Designing an antibody Fv against a heavy-metal-associated domain

The target is a heavy-metal-associated domain-containing protein from Candidatus Scalindua sp., and the sequence used here may be just one domain of it. The site consists of a helix, the loop and strand that follow it, and part of a second helix alongside.

Target sequence: MLKQKNITVEITGMSCASCAQKIESAIGNAEGVSESIVNFATRKATVTGSVSAEEIHKIIEDLSYSVVKDEALAVSEESSSPS

Starting Fv: VH: QVQLQESGPGLVKPSETLSLTCTVSGGSISESNYAWGWIRQPPGKGLEWIGSISYSRTTFYNPSLKSRVTISVDTSKNQFSLKMNSMTAADTAVYYCARGPGGYLSGGRPYPKPNIKYWGQGTLVTVSS VL: QSALTQPPSVSGAPGQRVAISCTGSSANDIAGMLIHWYQQLPRTAPKLLIYGDSRRASGVPDRFSGSQSGTSASLVITGLQPEDEADYFCQSLDYSLNALVFGTGTKVTVL

Every complex described here is a computer model, and every outcome is a prediction from those models, not a measurement. HC and LC mark the binder's heavy and light chains, numbered sequentially along each chain rather than by an antibody scheme. Each mutant is made from the best design so far, which I call the template, and compared with it.

At the start, CDR-H3 runs along the target's strand. HC L105 pairs with the backbone of target S34 and S36, and HC S106 hydrogen bonds to target E24 and the S36 backbone. HC Y104, K113 and P114 gather around the end of the first helix, near target G28 and N29. LC L34 and Y95 lie against that helix, LC D53 and Q68 engage target K22, and LC R55 forms salt bridges with target E55 and D62 on the second helix.

The first mutant is HC L105F, and its predicted binding outlook is neutral. Leucine in this CDR-H3 position rests against target E35 while its backbone hydrogen bonds to target S34 and S36. Phenylalanine keeps the backbone pairing and gives up the E35 contact, which suggests that contact is worth little.

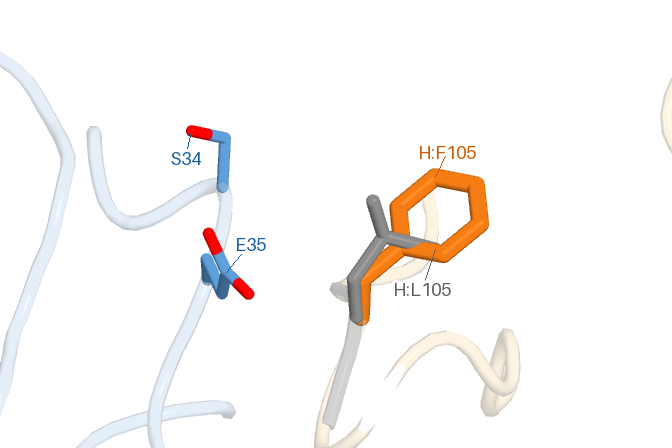
HC L105F beside target S34 and E35, with the old side chain in gray, the new one in orange and target residues in blue. These views use one predicted model apiece and draw its polar contacts as dashes; the description keeps to bonds found in a majority of the models.

Our model estimates that HC L105T does not change binding. Threonine also keeps the pairing and loses the E35 contact, and it adds a hydrogen bond to the backbone of target S34. Strand pairing uses main-chain atoms, which probably explains why such different side chains fit here. The template stays as it is.

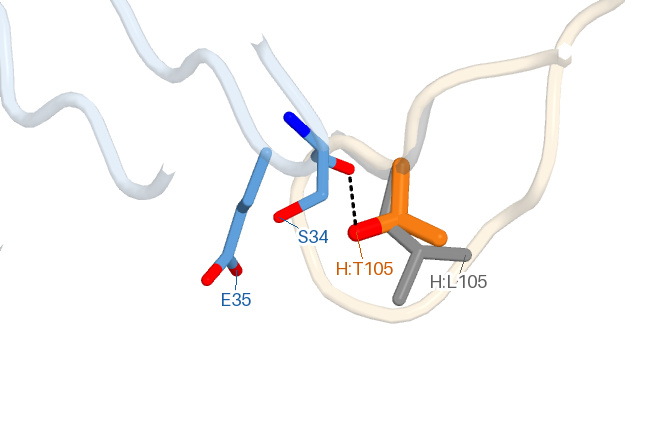
HC L105T with target S34 and E35.

Swap in HC P114Y/LC R55A and the Fv is predicted to end up a weaker binder. In the template, the CDR-H3 proline sits against target N29 and the CDR-L2 arginine pairs with target E55 and D62. The mutant cannot be placed on the target reliably, so there are no new contacts to read. Alanine cannot make those salt bridges, and replacing proline may loosen the loop, but either mutation or both could be responsible. Neither is kept.

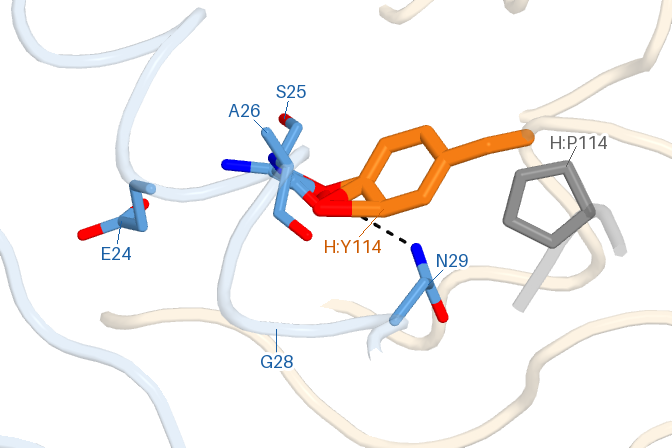
HC P114Y near target E24, S25, A26, G28 and N29.

No effect on affinity is expected from LC G32Y. This CDR-L1 glycine only grazes target S18, Q21 and K22 at the start of the helix. Tyrosine reaches far enough to lie against target C16 and S18, but covering that extra surface apparently brings no net gain.

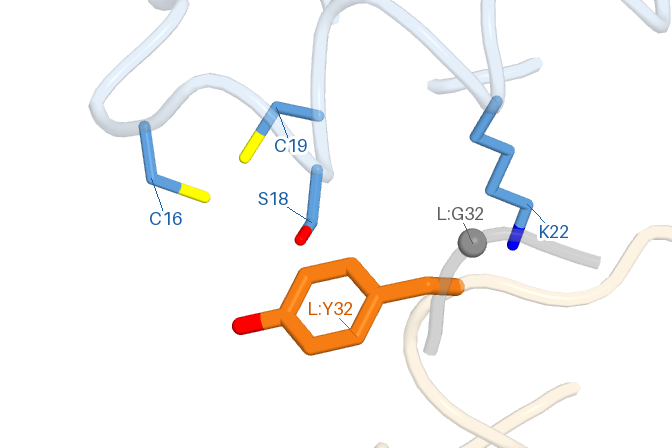
LC G32Y with target C16, S18, C19 and K22.

With LC G32S, the Fv may well bind just as before, according to the model. Serine brushes the same target residues that glycine does, S18, Q21 and K22. The loop seems able to do without glycine's flexibility here, but a small hydroxyl adds nothing, and the starting design remains the template.

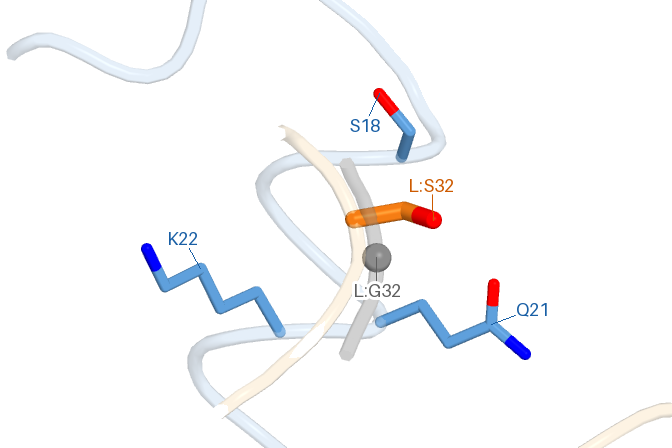
LC G32S with target S18, Q21 and K22.

For HC Y104W, the predicted binding outlook is positive. Tyrosine in this CDR-H3 position contacts target G28 and S34, whereas tryptophan spreads over target E24, S25, G28 and S36, spanning helix and strand. Glycine has no side chain and serine only a short one, so this patch likely leaves room for a broad, flat ring to lie close to the backbone. This mutant becomes the template.

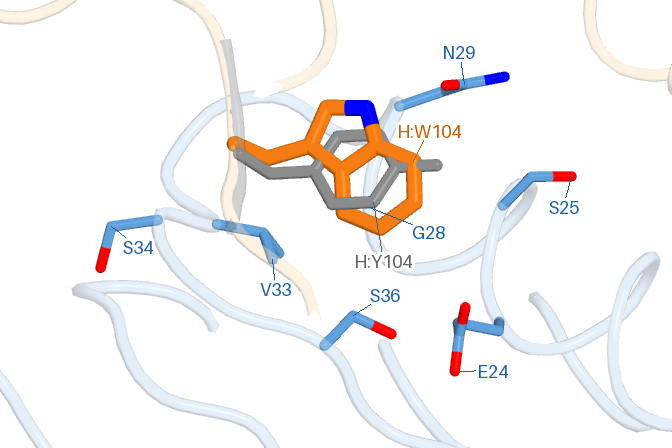
HC Y104W among target E24, S25, G28, N29, V33, S34 and S36.

Our model estimates that LC L34P sharply diminishes binding. The CDR-L1 leucine lies against target K22 and A26, giving the helix face a nonpolar partner. With proline, no dependable bound arrangement emerges. Proline has less reach, lacks a backbone NH and restricts the chain, so it may both remove the packing and distort the loop. Leucine stays.

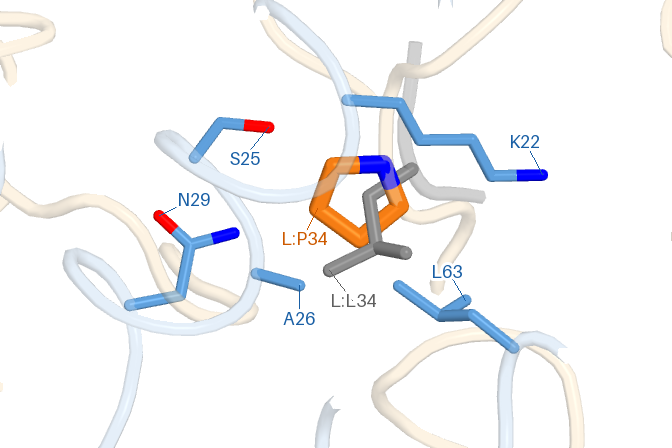
LC L34P laid onto the template's pose, with target K22, S25, A26, N29 and L63.

Swap in HC L105R and the model predicts a stronger binder. The backbone pairing with target S34 and S36 persists and the E35 contact goes, just as with phenylalanine, so the contacts do not explain the gain. One possibility is a longer-range attraction to acidic target E35, which leucine, phenylalanine and threonine cannot offer, although no salt bridge appears. Arginine joins HC W104 in the template.

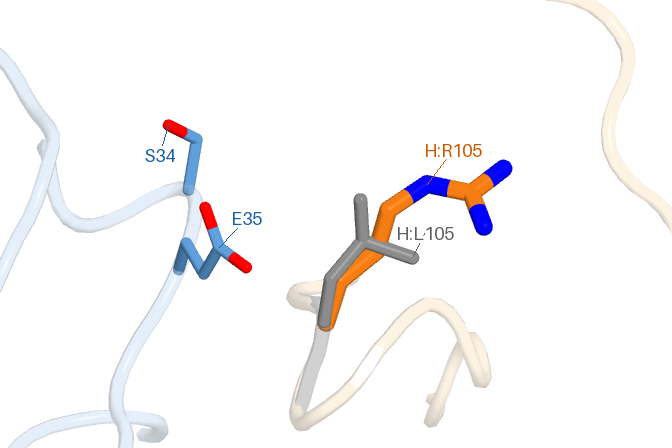
HC L105R with target S34 and E35.

The expected effect of LC D53E on affinity is nil. Aspartate in this CDR-L2 position forms a salt bridge with target K22, and glutamate does the same. The flexible lysine can presumably accommodate either length of acid. The template keeps aspartate.

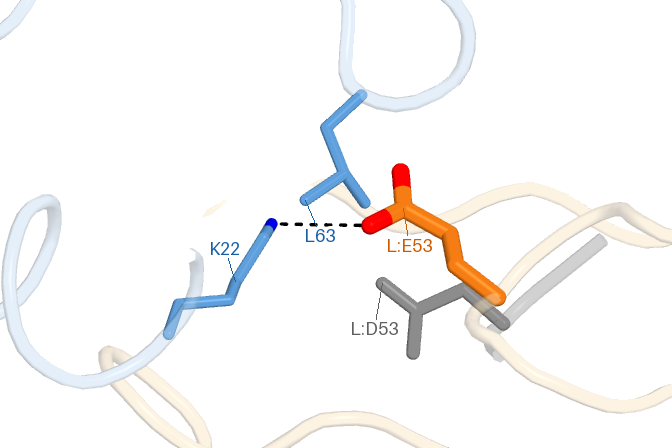
LC D53E with target K22 and L63.

With HC K113S, the model suggests the Fv may bind about as well as the template. The CDR-H3 lysine leans on target N29 and hydrogen bonds to the backbone of target G28, A30 and V33, where the helix turns into the loop. Serine makes no lasting contact, while LC Y95 picks up a hydrogen bond to target S25. That may compensate, or the lysine's bonds may barely repay the cost of taking its charge out of water. The mutation is not carried forward.

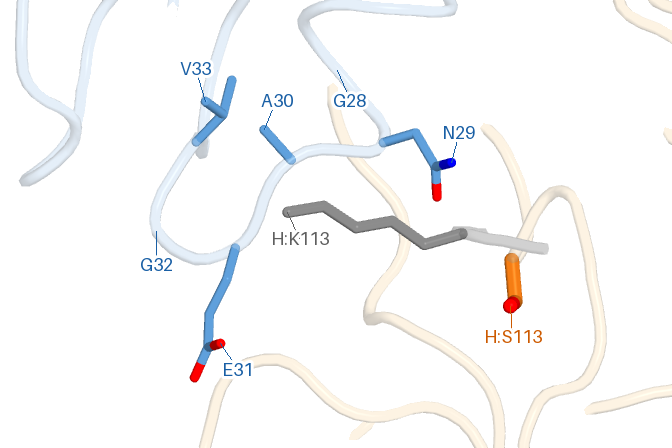
HC K113S with the target stretch G28, N29, A30, E31, G32 and V33.

HC G103R has a neutral predicted outlook for binding. Glycine and arginine alike make only glancing contact with target V33, and in the mutant LC Y95 no longer rests on target S25. Adding positive charge to CDR-H3 does not seem to be enough in itself, so the template is unchanged.

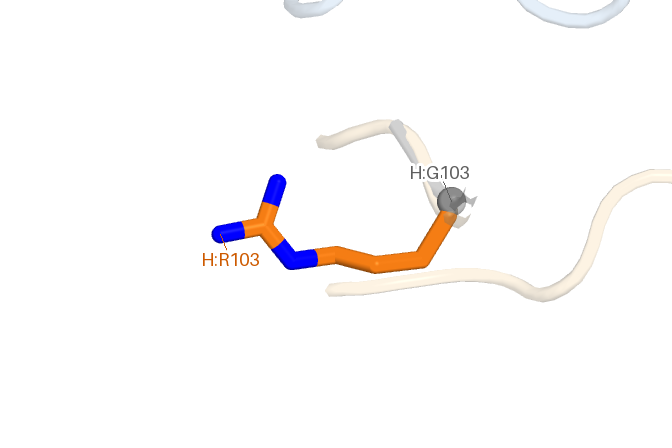
HC G103R, with no target residue close enough to be drawn.

Our model estimates that HC W104S/LC Y95K greatly reduces binding. The tryptophan covers target E24, S25, G28, S34 and S36, and serine replaces all that with a hydrogen bond to the G28 backbone. In CDR-L3, tyrosine's packing against target Q21 and S25 gives way to a lysine hydrogen bond to S25. HC S106 also loses its bond to the target S36 backbone. Trading aromatic surface for polar contacts looks costly, though this mutant cannot divide the blame between the two mutations.

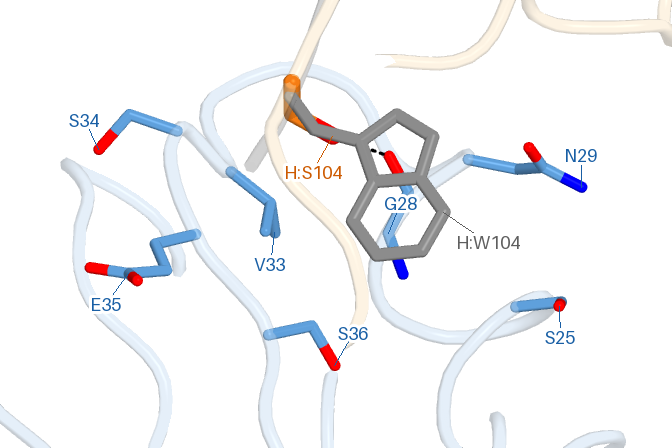
HC W104S with target S25, G28, N29, V33, S34, E35 and S36.

Swap in HC W104N and the Fv is predicted to end up a much weaker binder. Asparagine leaves the tryptophan's patch uncovered and only skims target S34. The losses spread: HC S106 and K113 lose their bonds to the backbone of target S36 and V33, respectively, and LC Y95 comes off target S25. Since this is a single mutation, it suggests the large ring also helps hold its neighbors in position. Tryptophan stays.

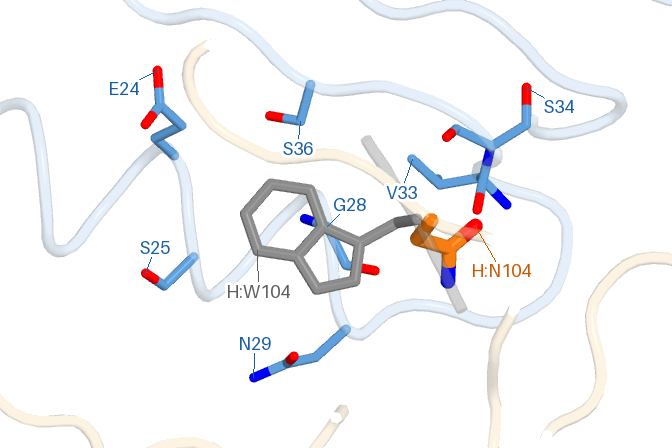
HC W104N among target E24, S25, G28, N29, V33, S34 and S36.

The predicted effect of LC G32K on affinity is beneficial. Where glycine hardly meets the helix, lysine lies against target S18. Tyrosine also reaches S18 without any gain, so that contact alone does not account for the result. Lysine's flexibility or charge may matter, but it has no visible acidic partner. The mutation goes into the template alongside HC W104 and R105.

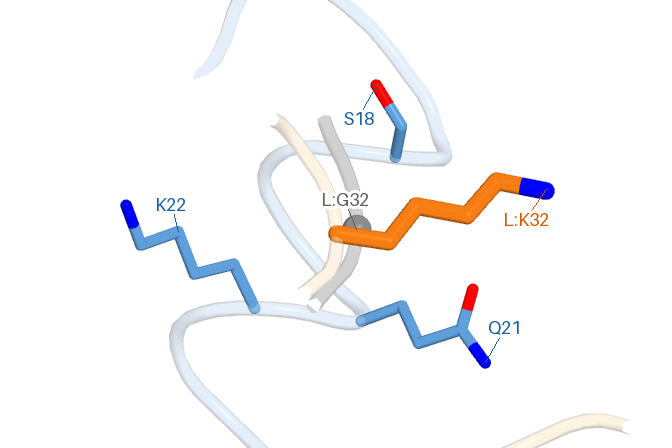
LC G32K with target S18, Q21 and K22.

With HC K113R, the Fv is expected to bind less avidly. Lysine in the current template bonds to the backbone of target A30 and V33. Arginine keeps those bonds and the packing on target N29, and adds bonds to the G28 and N29 backbone. Meanwhile, HC W104 loses its contact with target S34 and a hydrogen bond it makes to N29 in this template. The bulkier arginine may be nudging the tryptophan aside, which would fit with small serine being tolerated. Lysine is retained.

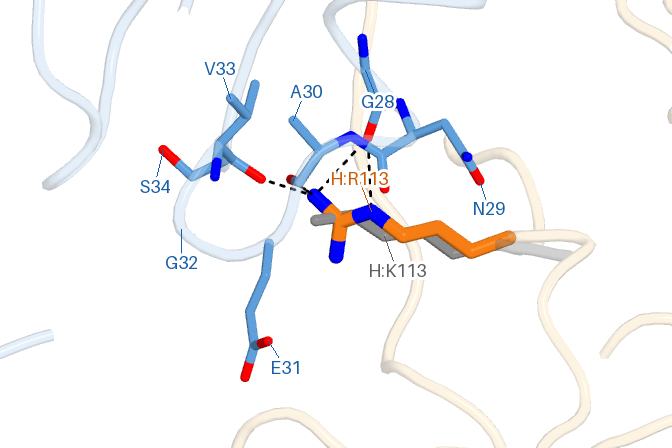
HC K113R with the target stretch from G28 through S34.

For the reversion HC W104Y, the predicted binding outlook is strongly negative. Tyrosine falls back to target G28 and S34, giving up E24, S25, S36 and the hydrogen bond to N29. LC Y95 also loses a hydrogen bond to target E24. Even with HC R105 and LC K32 present, an aromatic ring as such seems insufficient, and the wider indole is probably what spans this patch. The template keeps tryptophan.

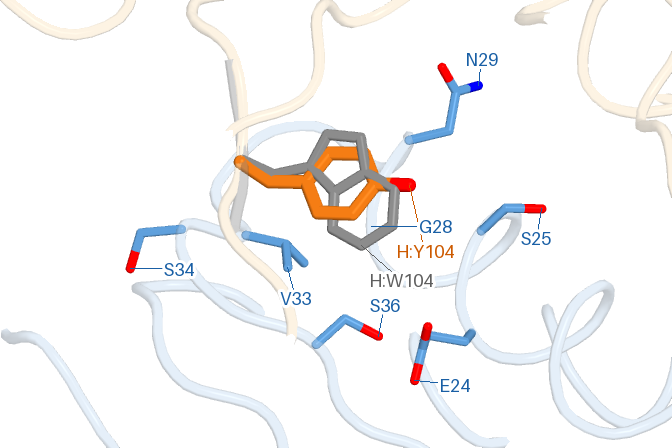
HC W104Y among target E24, S25, G28, N29, V33, S34 and S36.

Our model estimates that HC P101N/G107Y boosts binding. Both positions are in CDR-H3. The proline has no steady contact, and asparagine just brushes target E31. The glycine only grazes target E35 and I37, whereas tyrosine settles against I37, a nonpolar side chain on the strand that suits an aromatic partner. HC W104 loses its hydrogen bond to target N29, so that bond appears dispensable. The new packing is an appealing explanation, but removing proline could also reshape the loop, and neither mutation is tested alone. Both are kept.

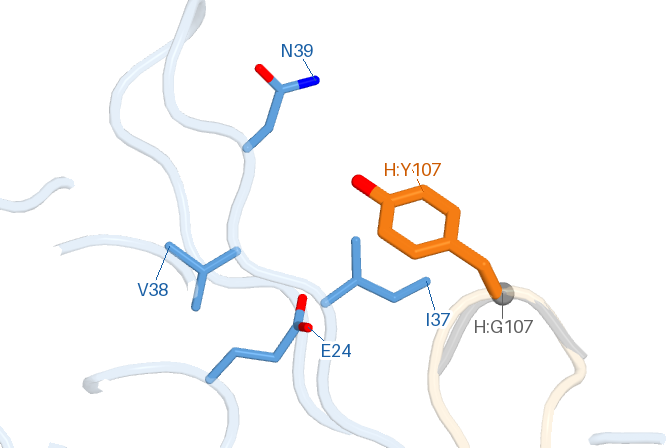
HC G107Y with target E24, I37, V38 and N39.

That last mutant is the best design overall, carrying HC P101N/Y104W/L105R/G107Y and LC G32K. It is predicted to bind far better than the starting Fv, and its interface is modeled with confidence.

Final Fv: VH: QVQLQESGPGLVKPSETLSLTCTVSGGSISESNYAWGWIRQPPGKGLEWIGSISYSRTTFYNPSLKSRVTISVDTSKNQFSLKMNSMTAADTAVYYCARGNGGWRSYGRPYPKPNIKYWGQGTLVTVSS VL: QSALTQPPSVSGAPGQRVAISCTGSSANDIAKMLIHWYQQLPRTAPKLLIYGDSRRASGVPDRFSGSQSGTSASLVITGLQPEDEADYFCQSLDYSLNALVFGTGTKVTVL

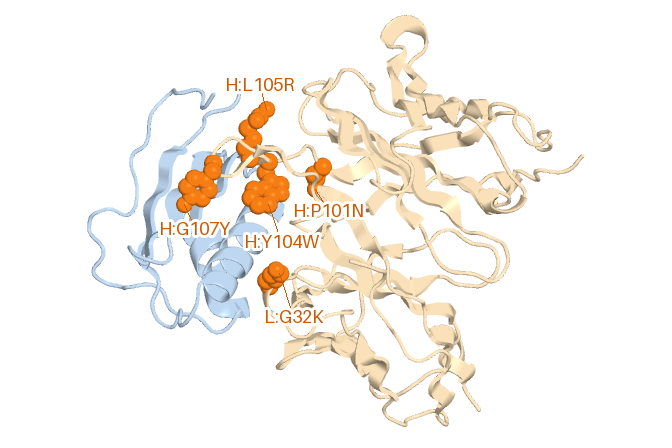
The whole final complex, with the target in pale blue, the binder in pale orange and the side chains that differ from the start as orange spheres.

For this target, the predictions most clearly favor tryptophan at HC 104, lying between helix and strand over target G28. Tyrosine and asparagine are both much poorer there. Next to it, they favor backbone pairing with target S34 and S36, with arginine the best side chain tried at HC 105, and HC S106 hydrogen bonding to target E24 and S36 in the final model. Tyrosine at HC 107, against target I37, is favored in combination with asparagine at HC 101. At HC 113, lysine or serine is acceptable, while arginine is best avoided despite its extra hydrogen bonds.

Along the helix, the predictions favor lysine at LC 32, leucine rather than proline at LC 34, and either acid at LC 53 facing target K22. HC P114 on target N29, LC R55 against target E55 and D62, and LC Y95 on target Q21 and S25 are sensible to keep, though each is changed only in a double mutant. Above all, the models argue against giving up broad packing for hydrogen bonds, or crowding the tryptophan.